The binder covers a mostly helical patch on an acyl carrier protein from Sporadotrichida, where leucines, isoleucines, serines and a cysteine lie among acidic side chains.

Target sequence: MVRHDGEYYADPMNVSERFIRLVALHDNVKDPSAVTLKSSFDQLHLNSLDISEILLAAEREFDLEISDDDCESFHSVNDVVEFLVRNFHTK

Starting antibody Fv: VH: EVQLVESGGGLVQPGGSLRLSCAASGFTFSNAYMSWVRQAPGKGLEWVANINRDGSEKYYLDSLKGRFTISRDNAKNSLYLQMNSLRAEDTAVYYCARYRVMRGHRFDPWGQGTLVTVSS VL: DIQMTQSPSSLSASVGDRVTITCRASQGIKIFLAWYQQKPGKAPKLLLYAASRLQSGVPSRFSGSGSGTDFTLTISSLQPEDFATYYCQQGFQPPWTFGQGTKVEIK

The predicted pose of the binder on its target:
Amino acid sequence: MVRHDGEYYADPMNVSERFIRLVALHDNVKDPSAVTLKSSFDQLHLNSLDISEILLAAEREFDLEISDDDCESFHSVNDVVEFLVRNFHTK
Amino acid sequence: EVQLVESGGGLVQPGGSLRLSCAASGFTFSNAYMSWVRQAPGKGLEWVANINRDGSEKYYLDSLKGRFTISRDNAKNSLYLQMNSLRAEDTAVYYCARYRVMRGHRFDPWGQGTLVTVSS
Amino acid sequence: DIQMTQSPSSLSASVGDRVTITCRASQGIKIFLAWYQQKPGKAPKLLLYAASRLQSGVPSRFSGSGSGTDFTLTISSLQPEDFATYYCQQGFQPPWTFGQGTKVEIK
């Protein structure tokens, strides 16, 4: 994240790295090294509650709220990263 | 406005069958997980069954498995519950509900329910 | 199966009272608890989910807290329309089980 005179800029690579870390650290991710932007939550064998815990961690990490409809739309790591880049930057 | 309207309830003898229907409107039904939840008169709530968006995955309360079948017809925006081999303890108001999975499995919104009475 | 136990089973209260209802799970459910309100002859209405997250359209006098096994629903200032039965429900592990209910009656 880059700070510039009262503005916050989301660095997409920083957002990607931070969110991938949240996914990789989750208790039910069996192979943390397999987590990439291309990973689907199904490929990682994460159920809806695992994803919910990860998204709650993302809300804390990025200090934002994710609506229920947005939560239901996420199928992959990249889906969430794209959302985070759009919404974290706009703050 | 989101609406869920159940129908098909009534009086049936033990061992009989009933098919409940739920007509949905006000949301994209084919994108929604759906559920049946029941409430015996004067009693609490009991989950019955869930179905995923395309109907390929169905889940039941263990005691009802084999007697009850949940299904959906996305072209008709309709949810169904086929109830066979009915027993007195199946007497309840049956609610159709949209089933949410993210941030905890839960039910919102609910229909107004249809009463099923199983009695001799 | 995860059993959900509510306390009290009933209570009497006056308009303006602060009301607290508790719900205990027989094993840990993290934060995956929902609260419902049901009035006689009506379907349940979702109030809160994920322990403390307020459903859209629900008045802010309703709040929830807890994690693990112990959860509370609080109504900060009871209104006439809040006289109803309240149910908790765990959304962590199937089968999805409900508490036995807490009836809130007018004093």

All structures and changes in binding described here are computed, and none has been checked by experiment. Numbering is sequential along each chain. Binder residues are marked VH or VL, and unmarked residues belong to the target. Each step modifies the incumbent, the best design so far.

## Step 1: VH 102 and VL 32

The swaps are M to A at VH position 102 and F to L at VL position 32. The methionine, in CDR-H3, rests against S48, I51, C71 and E72, while the CDR-L1 phenylalanine covers L49, S52 and E53. Predicted affinity falls sharply, and both swaps are discarded. No reliable pose emerges. Shrinking two packing residues probably removes too much buried surface, though their effects cannot be separated.

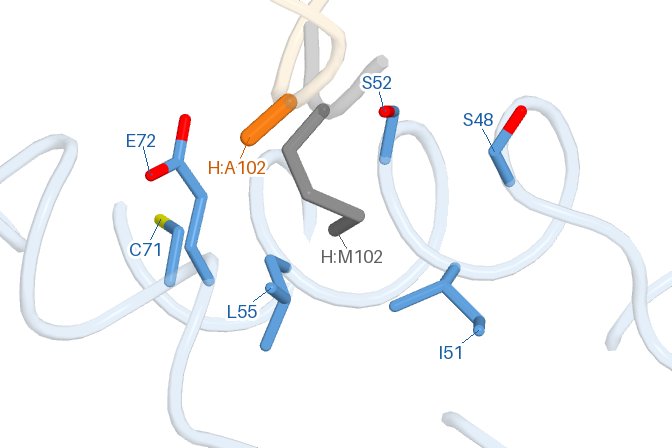
M to A at VH position 102 near I51 and C71, with the old side chain gray, the new one orange and target residues blue. These views use one predicted model apiece and draw its polar contacts as dashes; only those that persist from model to model count as bonds in the text.

## Step 2: VH 103 and 105

This step pairs R to V at VH position 103 with H to Y at VH position 105. The arginine forms salt bridges with E59 and D68, hydrogen-bonds to S52 and I66, and touches C71. The histidine lies on L49. A large predicted loss leaves the starting design in place. The variant cannot be placed with confidence, so lost charge pairing and crowding by tyrosine are only possible explanations.

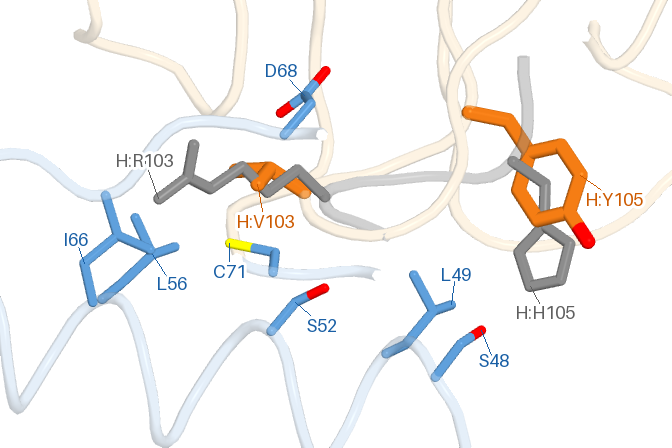
R to V at VH position 103 and H to Y at VH position 105, near L49, S52 and D68.

## Step 3: VH 100 and VL 53

R to Y at VH position 100 accompanies R to N at VL position 53. The first arginine pairs with D69 and E72, and the second, in CDR-L2, holds E59 and the I66 backbone. Computed binding is about level, and the incumbent stays. The tyrosine leans on D68, the asparagine grazes L56 and E59, and VH H105 leaves L49. A new salt bridge from VH R98 to D69 may offset the losses.

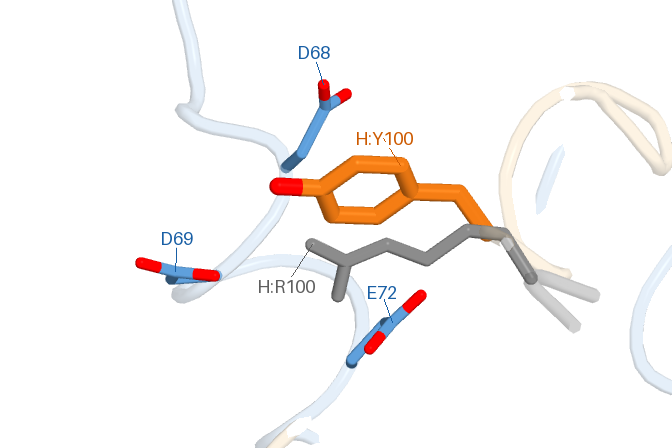
R to Y at VH position 100, beside D68, D69 and E72.

## Step 4: VH 98 and 100

Next come R to T at VH position 98 and R to N at VH position 100. VH R98 only brushes E72, whereas VH R100 bridges D69 and E72. The pair is predicted to destabilize the complex severely and is dropped. There is no dependable pose, but comparison with step 3 suggests that these acids need at least one of the two arginines.

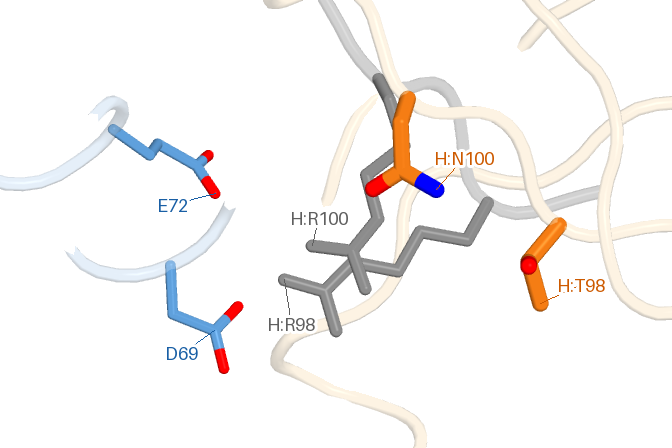
R to T at VH position 98 and R to N at VH position 100, with D69 and E72.

## Step 5: VH 101

The swap is V to L at VH position 101, where valine skims S48 and L49. Predicted affinity is essentially unchanged, and valine stays. Leucine makes the same glancing contacts, so its extra carbon apparently finds little to bury.

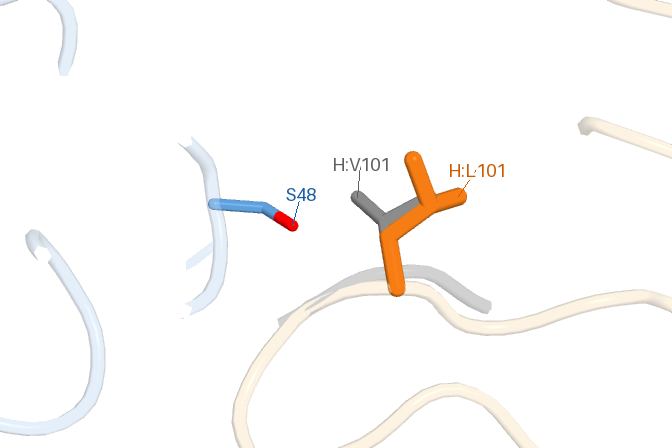
V to L at VH position 101, next to S48.

## Step 6: VH 102 and VL 49

M to F at VH position 102 is combined with Y to N at VL position 49. The methionine contacts S48, I51, C71 and E72, and the framework tyrosine lies against D68 and hydrogen-bonds to it. Predicted affinity rises, and both swaps enter the incumbent. Phenylalanine keeps the methionine's partners, while asparagine makes no lasting contact. The rigid ring may fill the site better, but neither swap is tested alone.

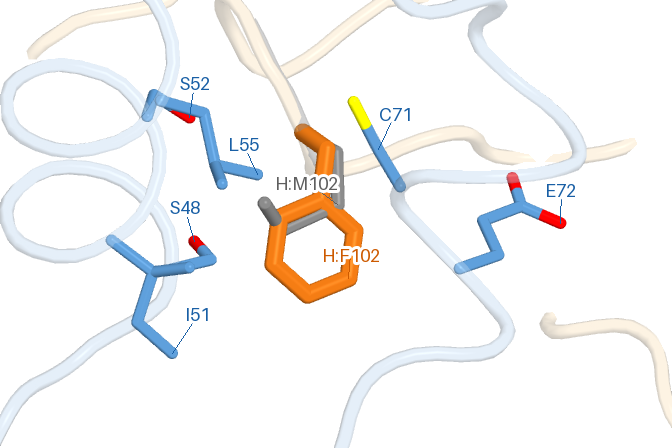
M to F at VH position 102, among S48, I51, C71 and E72.

## Step 7: VH 104

G to L at VH position 104 adds a side chain where glycine lightly touches L49 and S52. Computed binding goes down, so glycine is retained. Leucine merely grazes L49, and VL F32 loses its contact with S52. The added bulk probably disturbs neighboring packing.

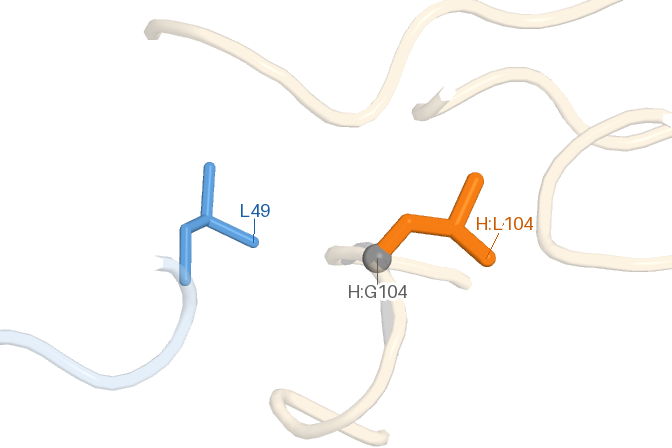
G to L at VH position 104, near L49.

## Step 8: VH 102

F to N at VH position 102 replaces the ring lying on S48, I51, C71 and E72. The result is a predicted loss, and phenylalanine remains. Asparagine touches C71 and hydrogen-bonds to D68, which seems a poor trade for broad nonpolar packing.

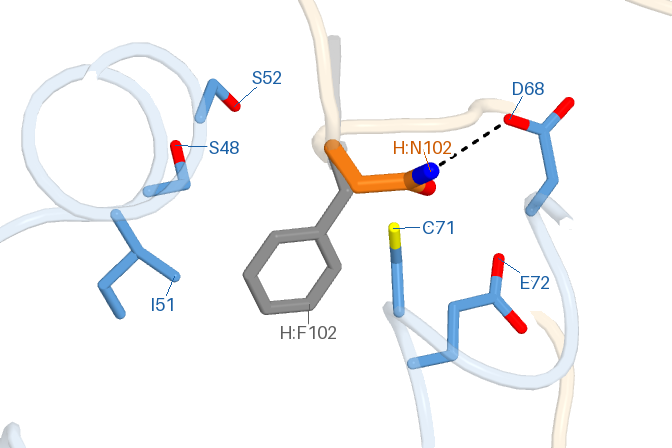
F to N at VH position 102, with I51, D68 and C71.

## Step 9: VH 98

Here the swap is R to F at VH position 98, whose arginine forms a salt bridge with E72 in the current incumbent. Predicted affinity falls, and the swap is set aside. The ring finds no steady partner on the target, making the lost charge pair the likely cause.

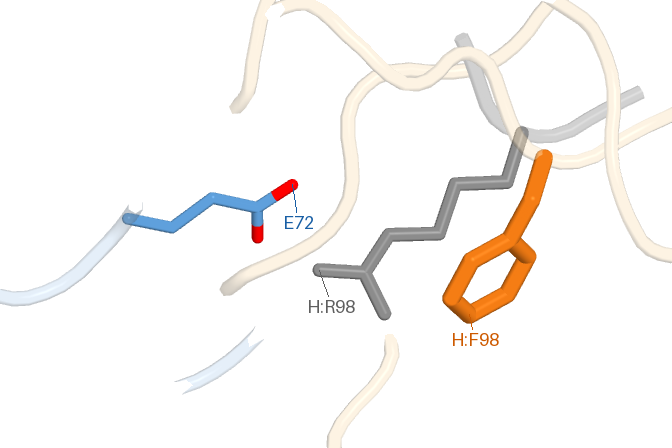
R to F at VH position 98, near E72.

## Step 10: VH 98 and VL 53

R to A at VH position 98 comes with R to L at VL position 53. The VH arginine pairs with E72, and the VL arginine engages E59 and the I66 backbone. Computed binding goes down steeply, and the incumbent stands. Alanine has no stable contact, leucine just reaches L56, and VH H105 slips off L49. New contacts from VH R53 to E72 and from VH F102 to S52 apparently cannot repay the removal of two positive charges facing an acidic surface.

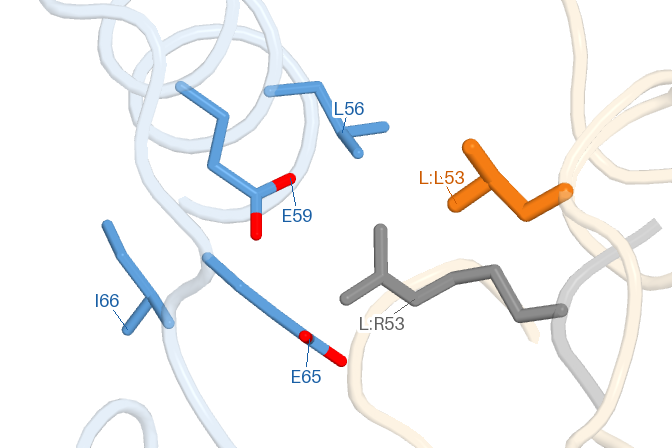
R to L at VL position 53, with L56, E59 and I66.

## Step 11: VH 103

The swap is R to F at VH position 103. The arginine side chain pairs with E59 and D68 and hydrogen-bonds to the I66 backbone, while its main chain bonds to S52. This change is predicted to stabilize the complex and is carried forward. Phenylalanine preserves the main-chain bond and settles against S52, L55, L56 and C71. Burying this largely nonpolar patch is probably worth more than salt bridges that must compete with water.

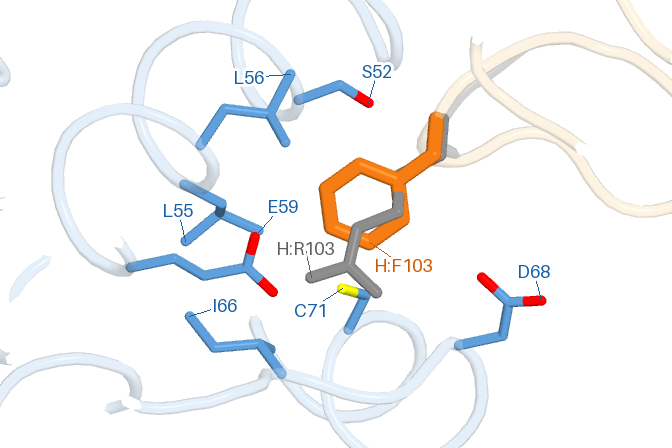
R to F at VH position 103, among L55, L56, E59 and D68.

## Step 12: VH 103 and 105

F to R at VH position 103 is joined by H to P at VH position 105. The phenylalanine covers S52, L55, L56 and C71, and the histidine now hydrogen-bonds to S48 as well as touching L49. The predicted loss is large, and neither swap is kept. Arginine regains E59 and I66, while proline retains only L49. The pose shifts: VH V101 loses its bond to S48, VH F102 leaves S48 and I51, VH Y33 meets S48, and VH R53 reaches F74 and H75. Undoing step 11 likely explains part of the loss, and proline may also distort the loop.

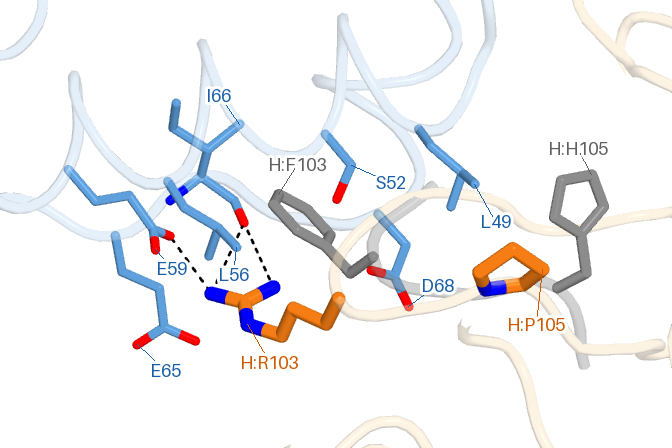
F to R at VH position 103 and H to P at VH position 105, near L49, S52 and E59.

## Step 13: VH 53

R to D at VH position 53 reverses the charge of a CDR-H2 residue in faint contact with E72 and H75. Computed binding holds roughly steady, and the incumbent is unchanged. Aspartate makes no persistent contact, suggesting that this position is too peripheral for its charge to matter much.

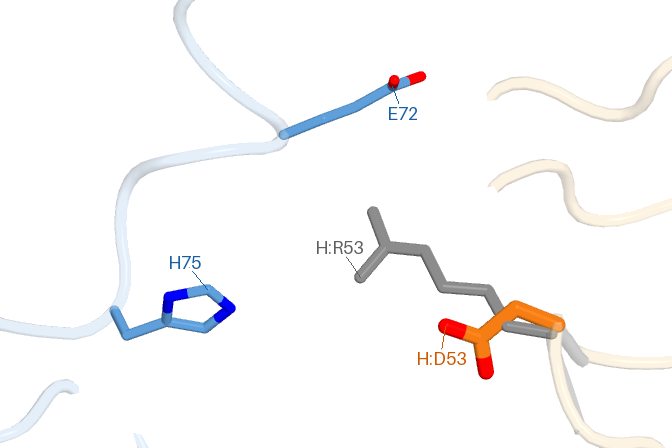
R to D at VH position 53, near E72 and H75.

## Step 14: VH 104

G to D at VH position 104 alters the glycine that skirts L49. The swap is predicted to destabilize the complex and is not adopted. Aspartate scarcely reaches L49, and VL F32 again loses S52. Because leucine does the same, limited room or a need for glycine's flexibility is a likelier cause than charge.

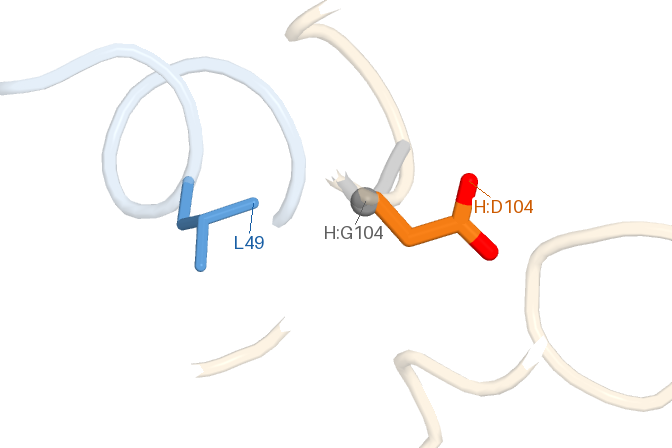
G to D at VH position 104, beside L49.

## Step 15: VL 32

F to W at VL position 32 enlarges a ring that currently contacts L49 and S52. Computed binding goes up, and tryptophan joins the incumbent. It keeps both partners and extends to E53 and L56, although VL K30 gives up its packing against E53. The broader indole probably covers more of the helix face.

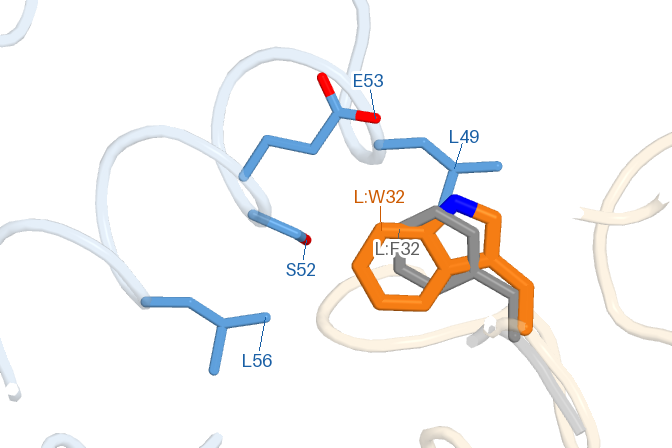
F to W at VL position 32, against L49, S52, E53 and L56.

## The resulting design

The best design is the product of step 15: VH: EVQLVESGGGLVQPGGSLRLSCAASGFTFSNAYMSWVRQAPGKGLEWVANINRDGSEKYYLDSLKGRFTISRDNAKNSLYLQMNSLRAEDTAVYYCARYRVFFGHRFDPWGQGTLVTVSS VL: DIQMTQSPSSLSASVGDRVTITCRASQGIKIWLAWYQQKPGKAPKLLLNAASRLQSGVPSRFSGSGSGTDFTLTISSLQPEDFATYYCQQGFQPPWTFGQGTKVEIK

It carries M to F at VH position 102, R to F at VH position 103, F to W at VL position 32 and Y to N at VL position 49. Together these give a large predicted gain over the start, with a confidently modelled interface.

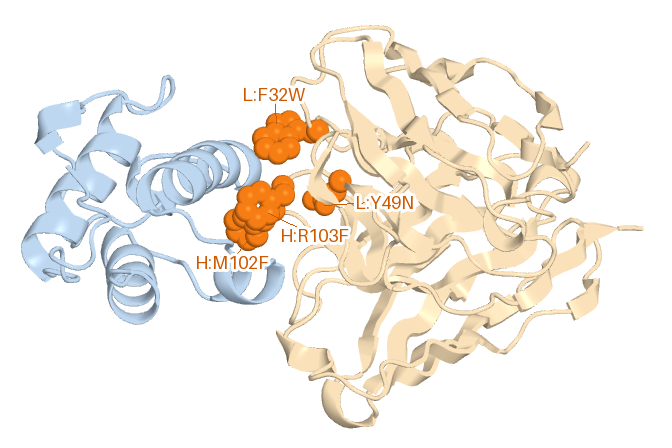
The final complex, with the target pale blue, the binder pale orange and side chains that differ from the start as orange spheres.

The predictions favor an aromatic center: VH F102 on S48, I51, C71 and E72, VH F103 on S52, L55, L56 and C71, and VL W32 along the helix from L49 to L56. Beside it, VH H105 and the backbone of VH V101 hydrogen-bond to S48.

Around that center, they favor positive side chains facing the target's acids. VH R98 pairs with E72, VH R100 with D69 and E72, and VL R53 with E59. VH R106 and VL K30, neither of which is varied, pair with D68 and E53 respectively. VH positions 53 and 101 tolerate the swaps tried.

The predictions argue against a small or polar residue at VH 102, replacing the glycine at VH 104, and removing VH R98, especially along with another interface arginine. Replacing VH H105 also warrants caution, although that evidence comes only from paired swaps.